Designing a Minibinder for a Bacterial HIT Domain-Containing Protein

Our target was a bacterial protein containing a HIT, or histidine triad, domain. The site was built mostly from loops, with smaller contributions from helix and strand.

The target sequence: MKDCLFCKIVNKEIPSNFLYENENVVAFLDIQPNNPGHTLIVPKEHSRNIFDIKESTLRELIVGVKKMAKAVKGGVEADGINIAMNNEPAAGQLVFHAHIHIIPRFSDDGYKHWPHKLYKEGEASIVAEKIKAQL

The starting binder, 77 residues in four helices: MTRDEMLLEGFYRYLDEIKEFARLHGVPPLGADEIRADIEKYSAEAAYNIGREAAVVFYYTLDEEEQREFLEFQRER

Co-folded model of the target and the binder:
Amino acid sequence: MKDCLFCKIVNKEIPSNFLYENENVVAFLDIQPNNPGHTLIVPKEHSRNIFDIKESTLRELIVGVKKMAKAVKGGVEADGINIAMNNEPAAGQLVFHAHIHIIPRFSDDGYKHWPHKLYKEGEASIVAEKIKAQL
Amino acid sequence: MTRDEMLLEGFYRYLDEIKEFARLHGVPPLGADEIRADIEKYSAEAAYNIGREAAVVFYYTLDEEEQREFLEFQRER
């Protein structure tokens, strides 16, 4: 897709710090990292996000995530790895080409987790049935 | 400072960096005002992630010298 930033990066029309490439995916450094080594891995075939990505491409993408998570963790000597995919603006997506973040974590990096919520009595079961109804 | 306040501070910081750099260098600010106007539609975490990705997109609209200058501008803030 010619107007997509990540398509241009995949096609080498825009330079980046490339880390890995195969027939299906490309991995490169995020230029606004949360921590050193913050990596994006993207499918070469354009899709918006998890909701429209082809299943065969998604399989190759998740295998690439496994490979890159190991390489990133070892390369920057991270204590852990977060893997995140933001799907739609409500979850923080602005670039509409499917991409998975591989974010190195360090024990002293100062990032905090999401606040917790609690279900009211019986609410979790109702939520579960609503979700099952969509399968 | 709460987690949400920290995340929103980061969101506004990214947008302010885009706007100020764009002003100083005479380049388009990549819709930073529109993104800011939409903040009430999103959680603090979503806003932060959107601000960060806006900075990524803005960076890639710049030429090679401006890209280096933008990163230096961000480091000095």
């Amino acid at each position: 897709m010619k107007d997509c930033l990540f398509c241009k990066i995949v096609n080498k029309e825009i330079p980046s710090n490339f880390l890995y490439e195969n027939e299906n995916v490309v991995a490169f450094l995020d230029i606004q990292p949360n921590n050193p080594g913050h990596t994006l891995i993207v499918p070469k075939e354009h899709s918006r996000n998890i909701f429209d990505i082809k299943e065969s491409t998604l399989r190759e993408l998740i295998v690439g995530v496994k490979k890159m998570a190991k390489a990133v963790k070892g390369g920057v000597e991270a204590d852990g790895i977060n893997i995140a995919m933001n799907n739609e603006p409500a979850a923080g997506q602005l670039v509409f080409h499917a991409h998975i973040h591989i974010i190195p974590r360090f024990s002293d990096d100062g990032y905090k987790h999401w606040p917790h919520k609690l279900y009211k009595e019986g609410e979790a079961s109702i939520v579960a049935e609503k979700i099952k109804a969509q399968l | 400072m709460t987690r949400d306040e920290m995340l929103l501070e980061g969101f506004y910081r990214y947008l302010d960096e885009i706007k100020e750099f764009a002003r100083l260098h005479g380049v388009p600010p990549l819709g930073a005002d529109e993104i800011r106007a939409d903040i009430e539609k999103y959680s603090a975490e979503a806003a932060y992630n959107i601000g960060r990705e806006a900075a990524v997109v803005f960076y890639y609209t710049l030429d090679e010298e401006e890209q280096r200058e933008f990163l230096e501008f961000q480091r000095e803030r």

All structures and effects on binding here were a prediction model's educated guesses, and none was measured. A script chose the swaps, making each variant from the best design so far, the parent sequence. Swaps always refer to binder residues.

1. Once Arg3Gln + Met6Gln + Glu45Leu + Glu53Arg was made, the binder was predicted to grip more loosely than the parent sequence. In helix 3, Glu53 had hydrogen-bonded to target His99 and the backbone of Leu94 and Val95. Arginine, which cannot accept such bonds, paired with target Asp30 instead. Leu45 lost the hydrogen bond to target Trp114, and in helix 1 both glutamines gave up packing. Any of these losses could have mattered.

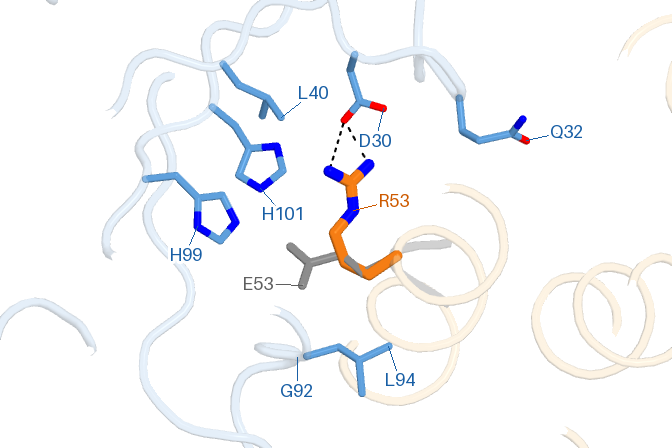
Glu53Arg near target Asp30, Leu94 and His99, with the old side chain gray, the new one orange and target residues blue. Here and below, any dashes link polar atoms that lie close in one sampled model; the description keeps to bonds found in a majority of the models.

2. Predicted binding strength for Arg3Leu + Ile39Gly was higher than for the parent sequence. Arg3 had packed against target Lys112, His113 and Trp114 and hydrogen-bonded to the Lys112 backbone, whereas leucine only leaned on Lys112. Position 39, in helix 2, had no lasting contact either way. Removing a positive charge beside a lysine may have helped, but the contacts did not explain the gain. Both swaps were carried forward.

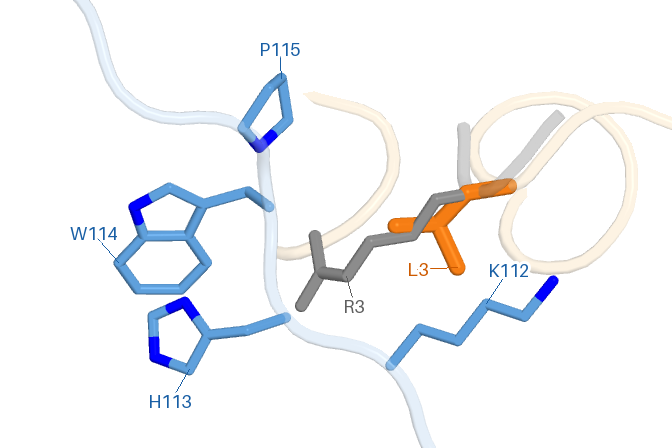
Arg3Leu beside target Lys112, His113 and Trp114.

3. Glu45Gln + Ala46Leu + Ala55Lys probably left the binder holding on far less tightly, according to the model. No reliable pose emerged. These helix 3 positions had rested against target Trp114, Ala91 and Gln32, respectively. Alanine lets a helix approach closely, so the longer replacements may have run out of room.

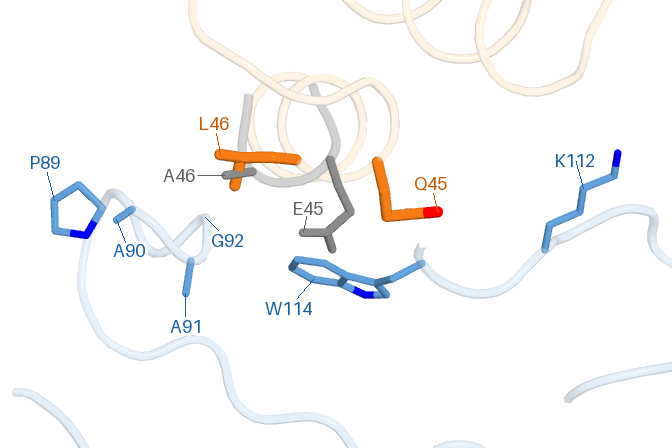
Ala46Leu and Glu45Gln near target Ala90, Ala91 and Trp114.

4. Glu45Ile + Glu53Gln gave what was likely a poorer binder than the parent sequence, by prediction. Ile45 still lay against target Trp114, and Gln53 kept the hydrogen bonds to target Leu94, Val95 and His99 while adding packing on Val95. No lost contact accounted for the decline, though the two negative charges removed might have mattered.

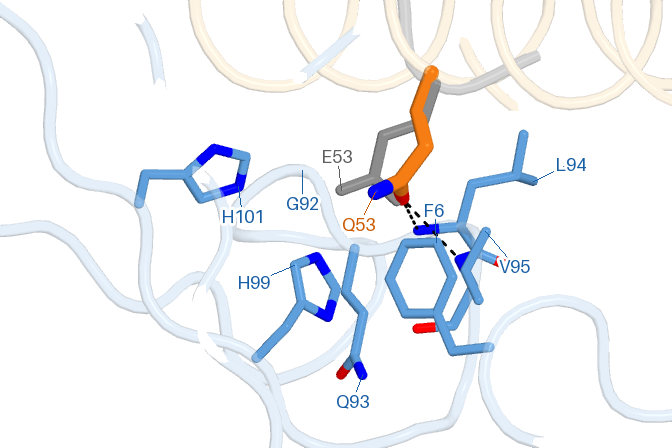
Glu53Gln among target Leu94, Val95 and His99.

5. With Leu8Arg + Arg13Glu + Gly31Asp + Ala55Gln introduced, the computed verdict was severe impairment. Gln55 stayed against target Gln32 and even added a hydrogen bond to it. The other positions, in helix 1 and a loop, had no sustained target contact. Crowding at 55 or strain from losing a flexible loop glycine was possible, but the contacts showed no cause.

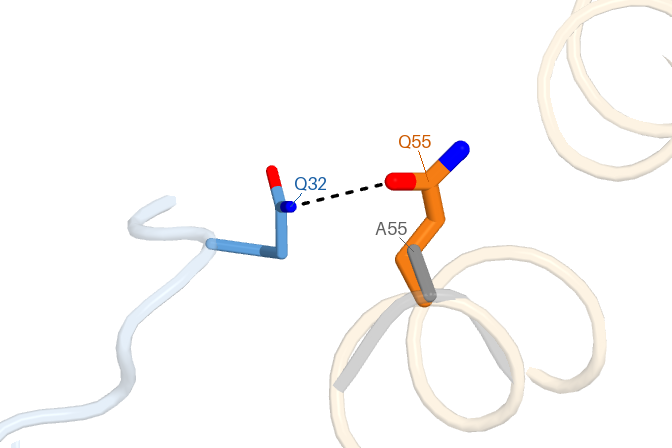
Ala55Gln next to target Gln32.

6. After Leu8Arg + Ala37Glu, the binder was expected to grip about as tightly as the parent sequence, which we kept. Neither position, in helices 1 and 2, engaged the target before or after. This suggested that Leu8Arg alone had not caused the previous drop.

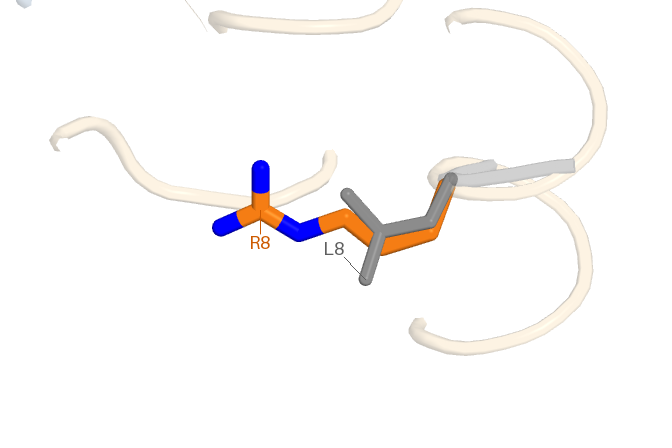
Leu8Arg, with no target residue close enough to draw.

7. Modelled binding strength for Met6Glu + Tyr42Phe + Tyr59Ile + Glu66Gln was higher than for the parent sequence. Glu6, in helix 1, formed a new salt bridge with target Lys112. In a binder loop, Phe42 kept tyrosine's packing on target Pro89 and Ala90, nonpolar partners with little use for a hydroxyl. Ile59, in helix 3, touched target Gln32 as well as Ile31, while position 66, in helix 4, stayed clear. No single swap could be credited, and all four were kept.

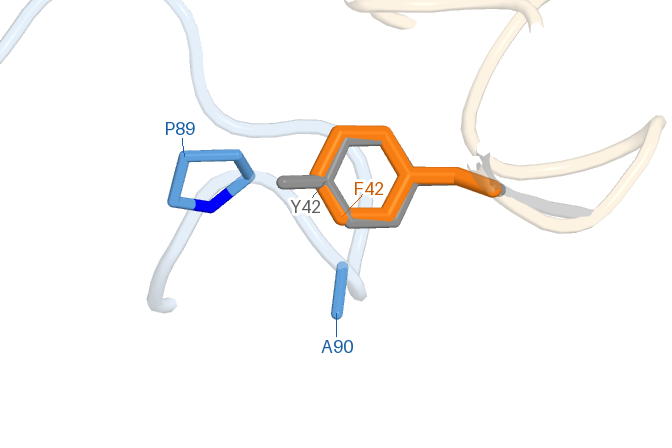
Tyr42Phe against target Pro89 and Ala90.

8. Glu6Trp + Glu45Met + Asn49Phe + Tyr60Ile probably left the binder much more weakly attached, the predictions said. Tyr60, in helix 3, had covered target Leu5, Ile9, Ile14 and Ile31 and hydrogen-bonded to Ser16. The shorter isoleucine reached only Leu5. Trp6 traded the salt bridge for packing on target Tyr111, while Met45 and Phe49 remained against target Trp114 and Gly92. Uncovering that hydrophobic patch seemed a plausible cost.

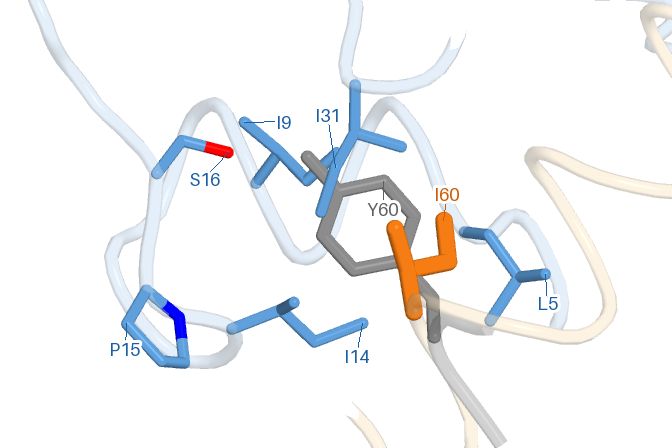
Tyr60Ile facing target Leu5, Ile9, Ile14, Ser16 and Ile31.

9. Leu3Phe + Ala55Asn + Glu64Asp made a far poorer binder than the parent sequence, as modelled. Phe3 extended its packing from target Lys112 to Trp114, and Asn55 replaced packing on target Gln32 with a hydrogen bond. Position 64, in helix 4, remained out of contact. Binder Tyr60, though unchanged, lost its bond to target Ser16, hinting that helix 3 had shifted.

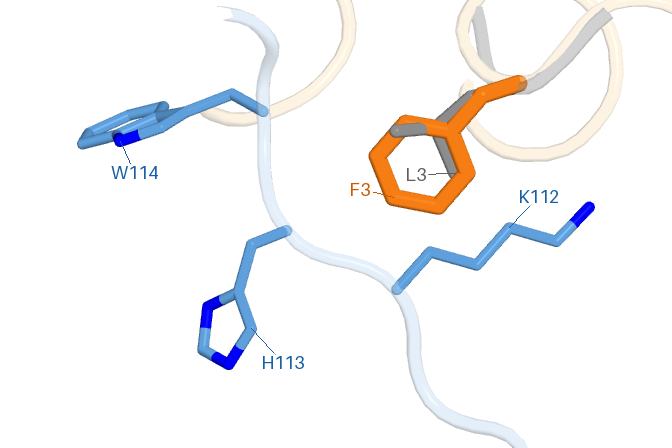
Leu3Phe beside target Lys112, His113 and Trp114.

10. When Tyr14Asn + Glu45Gln + Glu53Arg + Tyr60Phe was introduced, the predicted verdict was a large impairment. Arg53 again abandoned glutamate's hydrogen bonds for target Asp30, and binder Arg52 lost its own salt bridge there, as if the arginines competed. Phe60, lacking a hydroxyl, lost target Ser16 and also Ile9. Asn14, in helix 1, gave up a faint touch on target Gln32. Gln45's new hydrogen bond to target Trp114 did not rescue the variant.

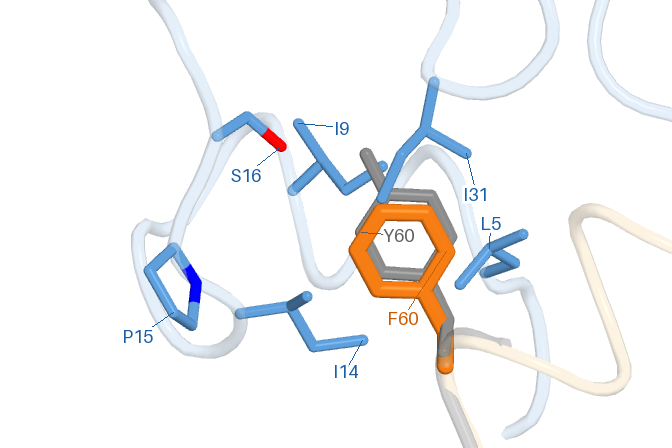
Tyr60Phe near target Leu5, Ile9, Ile14, Ser16 and Ile31.

11. Once Phe42Val + Ile50Tyr + Ala54Ile + Tyr60Trp was made, the computed grip was far looser than that of the parent sequence. The model could not place the binder with confidence. Phe42 and Ile50 had shared target Pro89, and Ala54 had grazed target Leu94. Shrinking the loop residue while enlarging three helix 3 side chains may have spoiled the fit.

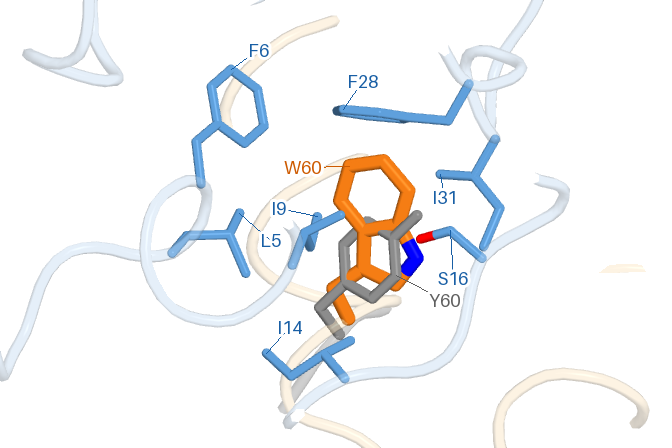
Tyr60Trp near target Leu5, Phe6, Ile9, Phe28 and Ile31.

12. Binding strength for Ile50Leu + Arg52Lys + Ala55Gln + Gln74Arg was predicted to be much lower than for the parent sequence. Yet Leu50 added packing on target Leu94, and Lys52 preserved the salt bridge to target Asp30 and the bond to the Gln32 backbone. Gln55 and, from helix 4, Arg74 both hydrogen-bonded to target Gln32. The visible loss was binder Tyr60's bond to target Ser16. Since another enlargement of Ala55 had accompanied a steep fall, crowding there was a suspect.

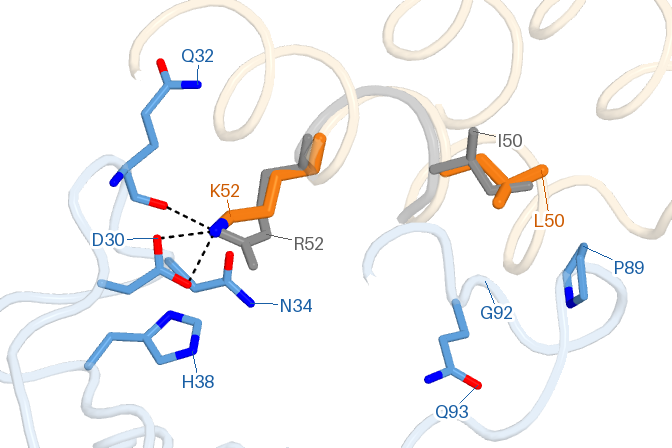
Arg52Lys and Ile50Leu near target Asp30, Gln32, Pro89 and Gly92.

13. Glu6Asn + Phe42Leu + Tyr60Trp + Gln74Glu probably loosened the modelled hold considerably. Trp60 spread farther, reaching target Phe6, Phe28, Asp30 and Leu40, but made no bond to Ser16. Asn6 lost the salt bridge to target Lys112, which binder Leu3 also left. Leu42 lost target Ala90, while Glu74 kept the bond to target Gln32. The bulkier ring may have tilted the binder, gaining contact at the expense of fit.

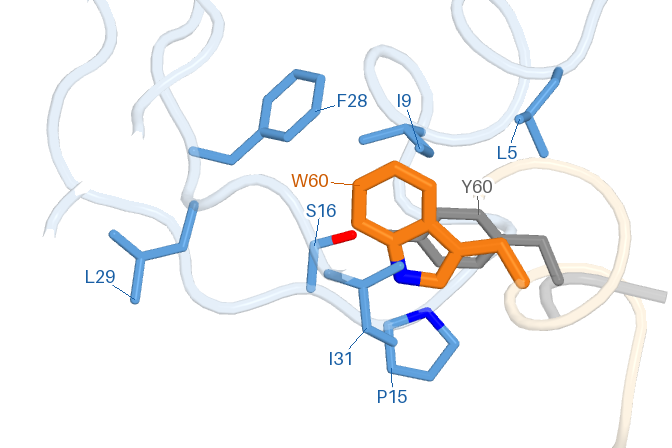
Tyr60Trp among target Leu5, Ile9, Ser16, Phe28 and Ile31.

14. Ala46Ser + Arg52Ser + Val56Ile yielded, by computation, a much poorer binder than the parent sequence. No trustworthy pose was found. Serine at 52 was too short and uncharged to reproduce arginine's salt bridge with target Asp30. The other helix 3 swaps added polarity against target Ala91 and bulk against target Ile31 and Gln32, and either might have contributed.

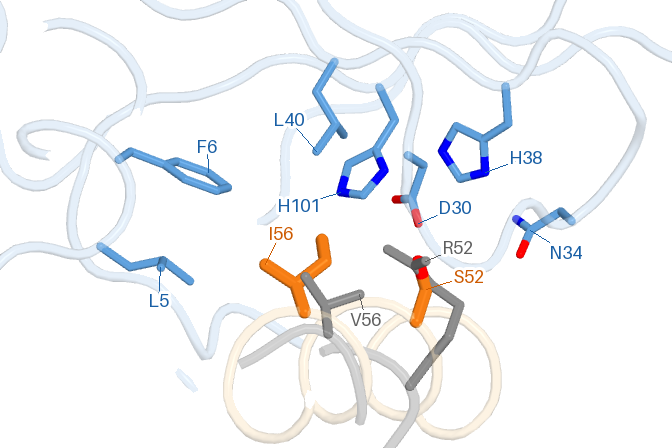
Val56Ile and Arg52Ser near target Leu5, Phe6, Asp30 and Asn34.

15. With Glu45Trp + Ala46Asn + Arg52Asn + Glu53Val in place, the modelled verdict was heavy impairment. The binding pose was again uncertain. Asparagine could not supply the charge for target Asp30, nor valine the hydrogen bonds to target Leu94, Val95 and His99. Losing both central polar anchors, while adding bulk by target Trp114 and Ala91, was presumably too much.

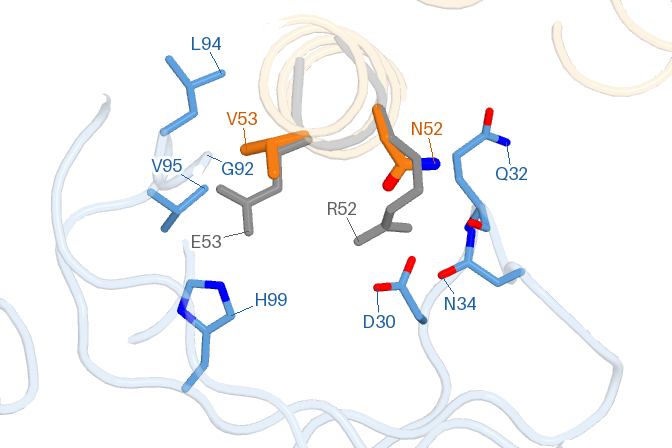
Arg52Asn and Glu53Val, laid onto the earlier design's pose, near target Asp30, Leu94, Val95 and His99.

16. Once Gly10Ser + Asp38Leu + Thr61Ser was made, the binder was predicted to grip more tightly than the parent sequence. In helix 2, Asp38 had made no lasting contact, but leucine settled on the nonpolar ring of target Pro89. Binder Ile35 now met target Leu94, and binder Tyr48 hydrogen-bonded to target Asn34. Neither serine, in helices 1 and 3, engaged the target. Leu38 offered the simplest explanation, although it was never tested alone. All three were carried forward.

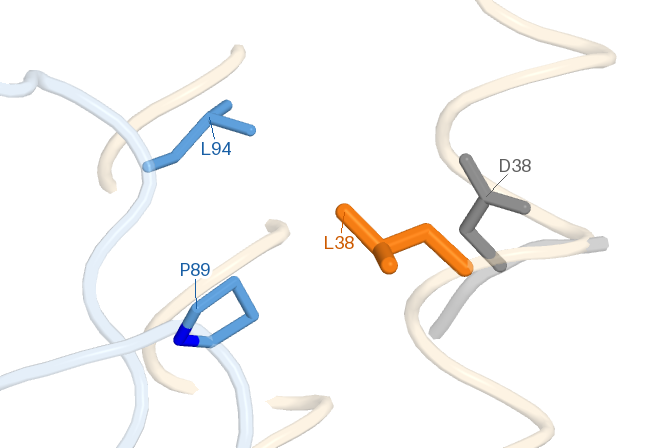
Asp38Leu beside target Pro89 and Leu94.

17. Computed binding strength for Tyr14Phe + Ile59Tyr was about level with the parent sequence, which stayed in place. Phe14 brushed target Gln32 as tyrosine had, and the restored Tyr59 kept target Ile31 but lost Gln32. Position 59 apparently accepted either side chain, so Tyr59Ile may have contributed little in variant 7.

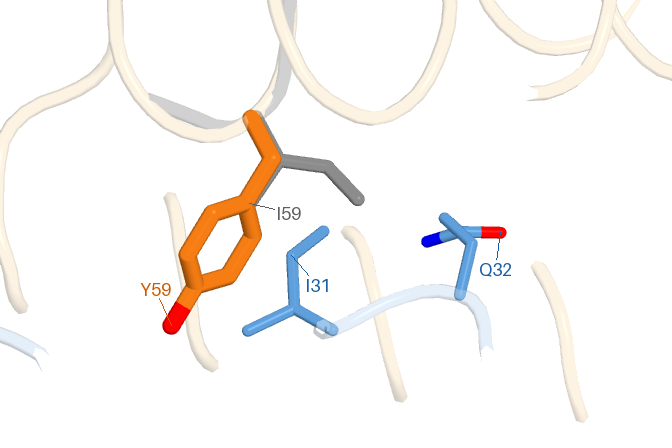
Ile59Tyr next to target Ile31 and Gln32.

18. Leu3Val + Ala46Val + Tyr48Met + Tyr60Glu probably left the binder far less firmly bound, in the model's estimate. Glu60 retained only target Leu5, and its charge was ill suited to that hydrophobic patch. Met48 lost the hydrogen bond to target Asn34, and the shorter Val3 hardly reached target Lys112. Val46 still met target Ala90 and Ala91, but binder Ile50 slipped off target Pro89. The damage may well have been shared.

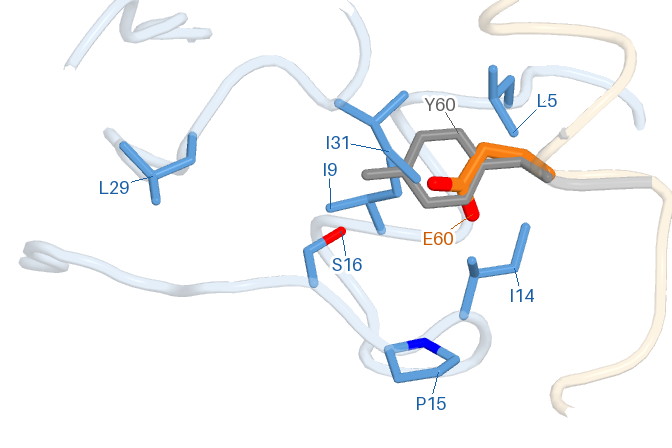
Tyr60Glu facing target Leu5, Ile9, Ile14, Ser16 and Ile31.

The best design was variant 16, which included the swaps from variants 2 and 7. It was predicted to bind far better than the starting design, with a confidently modelled interface.

Its sequence: MTLDEELLESFYRYLDEIKEFARLHGVPPLGADEIRALGEKFSAEAAYNIGREAAVVFIYSLDEEQQREFLEFQRER

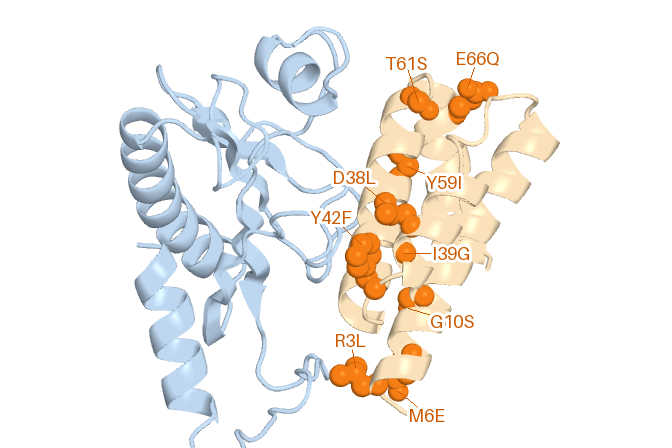
The whole final complex, with the target pale blue, the binder pale orange and side chains that differ from the start as orange spheres.

So what did this target want? Because swaps always came in groups, each preference is an inference. The predictions favored helix 3 as the core, with Arg52 pairing with target Asp30 and Glu53 accepting hydrogen bonds from target His99 and the Leu94 and Val95 backbone. They favored tyrosine at 60, its ring on target Leu5, Ile9, Ile14 and Ile31 and its hydroxyl toward Ser16.

Around target Pro89, Ala90 and Leu94, they favored nonpolar side chains at binder positions 35, 38, 42 and 50. Binder Val56 and Ile59 covered target Ile31, and Leu3 leaned on target Lys112, while Tyr48 and Gln74 hydrogen-bonded to target Asn34 and Gln32. The salt bridge from binder Glu6 was not a steady feature of the final interface.

The predictions argued against enlarging binder Ala46 or Ala55, and against replacing Glu45, Arg52, Glu53 or Tyr60, since every variant that did so fared worse. They favored preserving that close fit and adding nonpolar packing at its edge.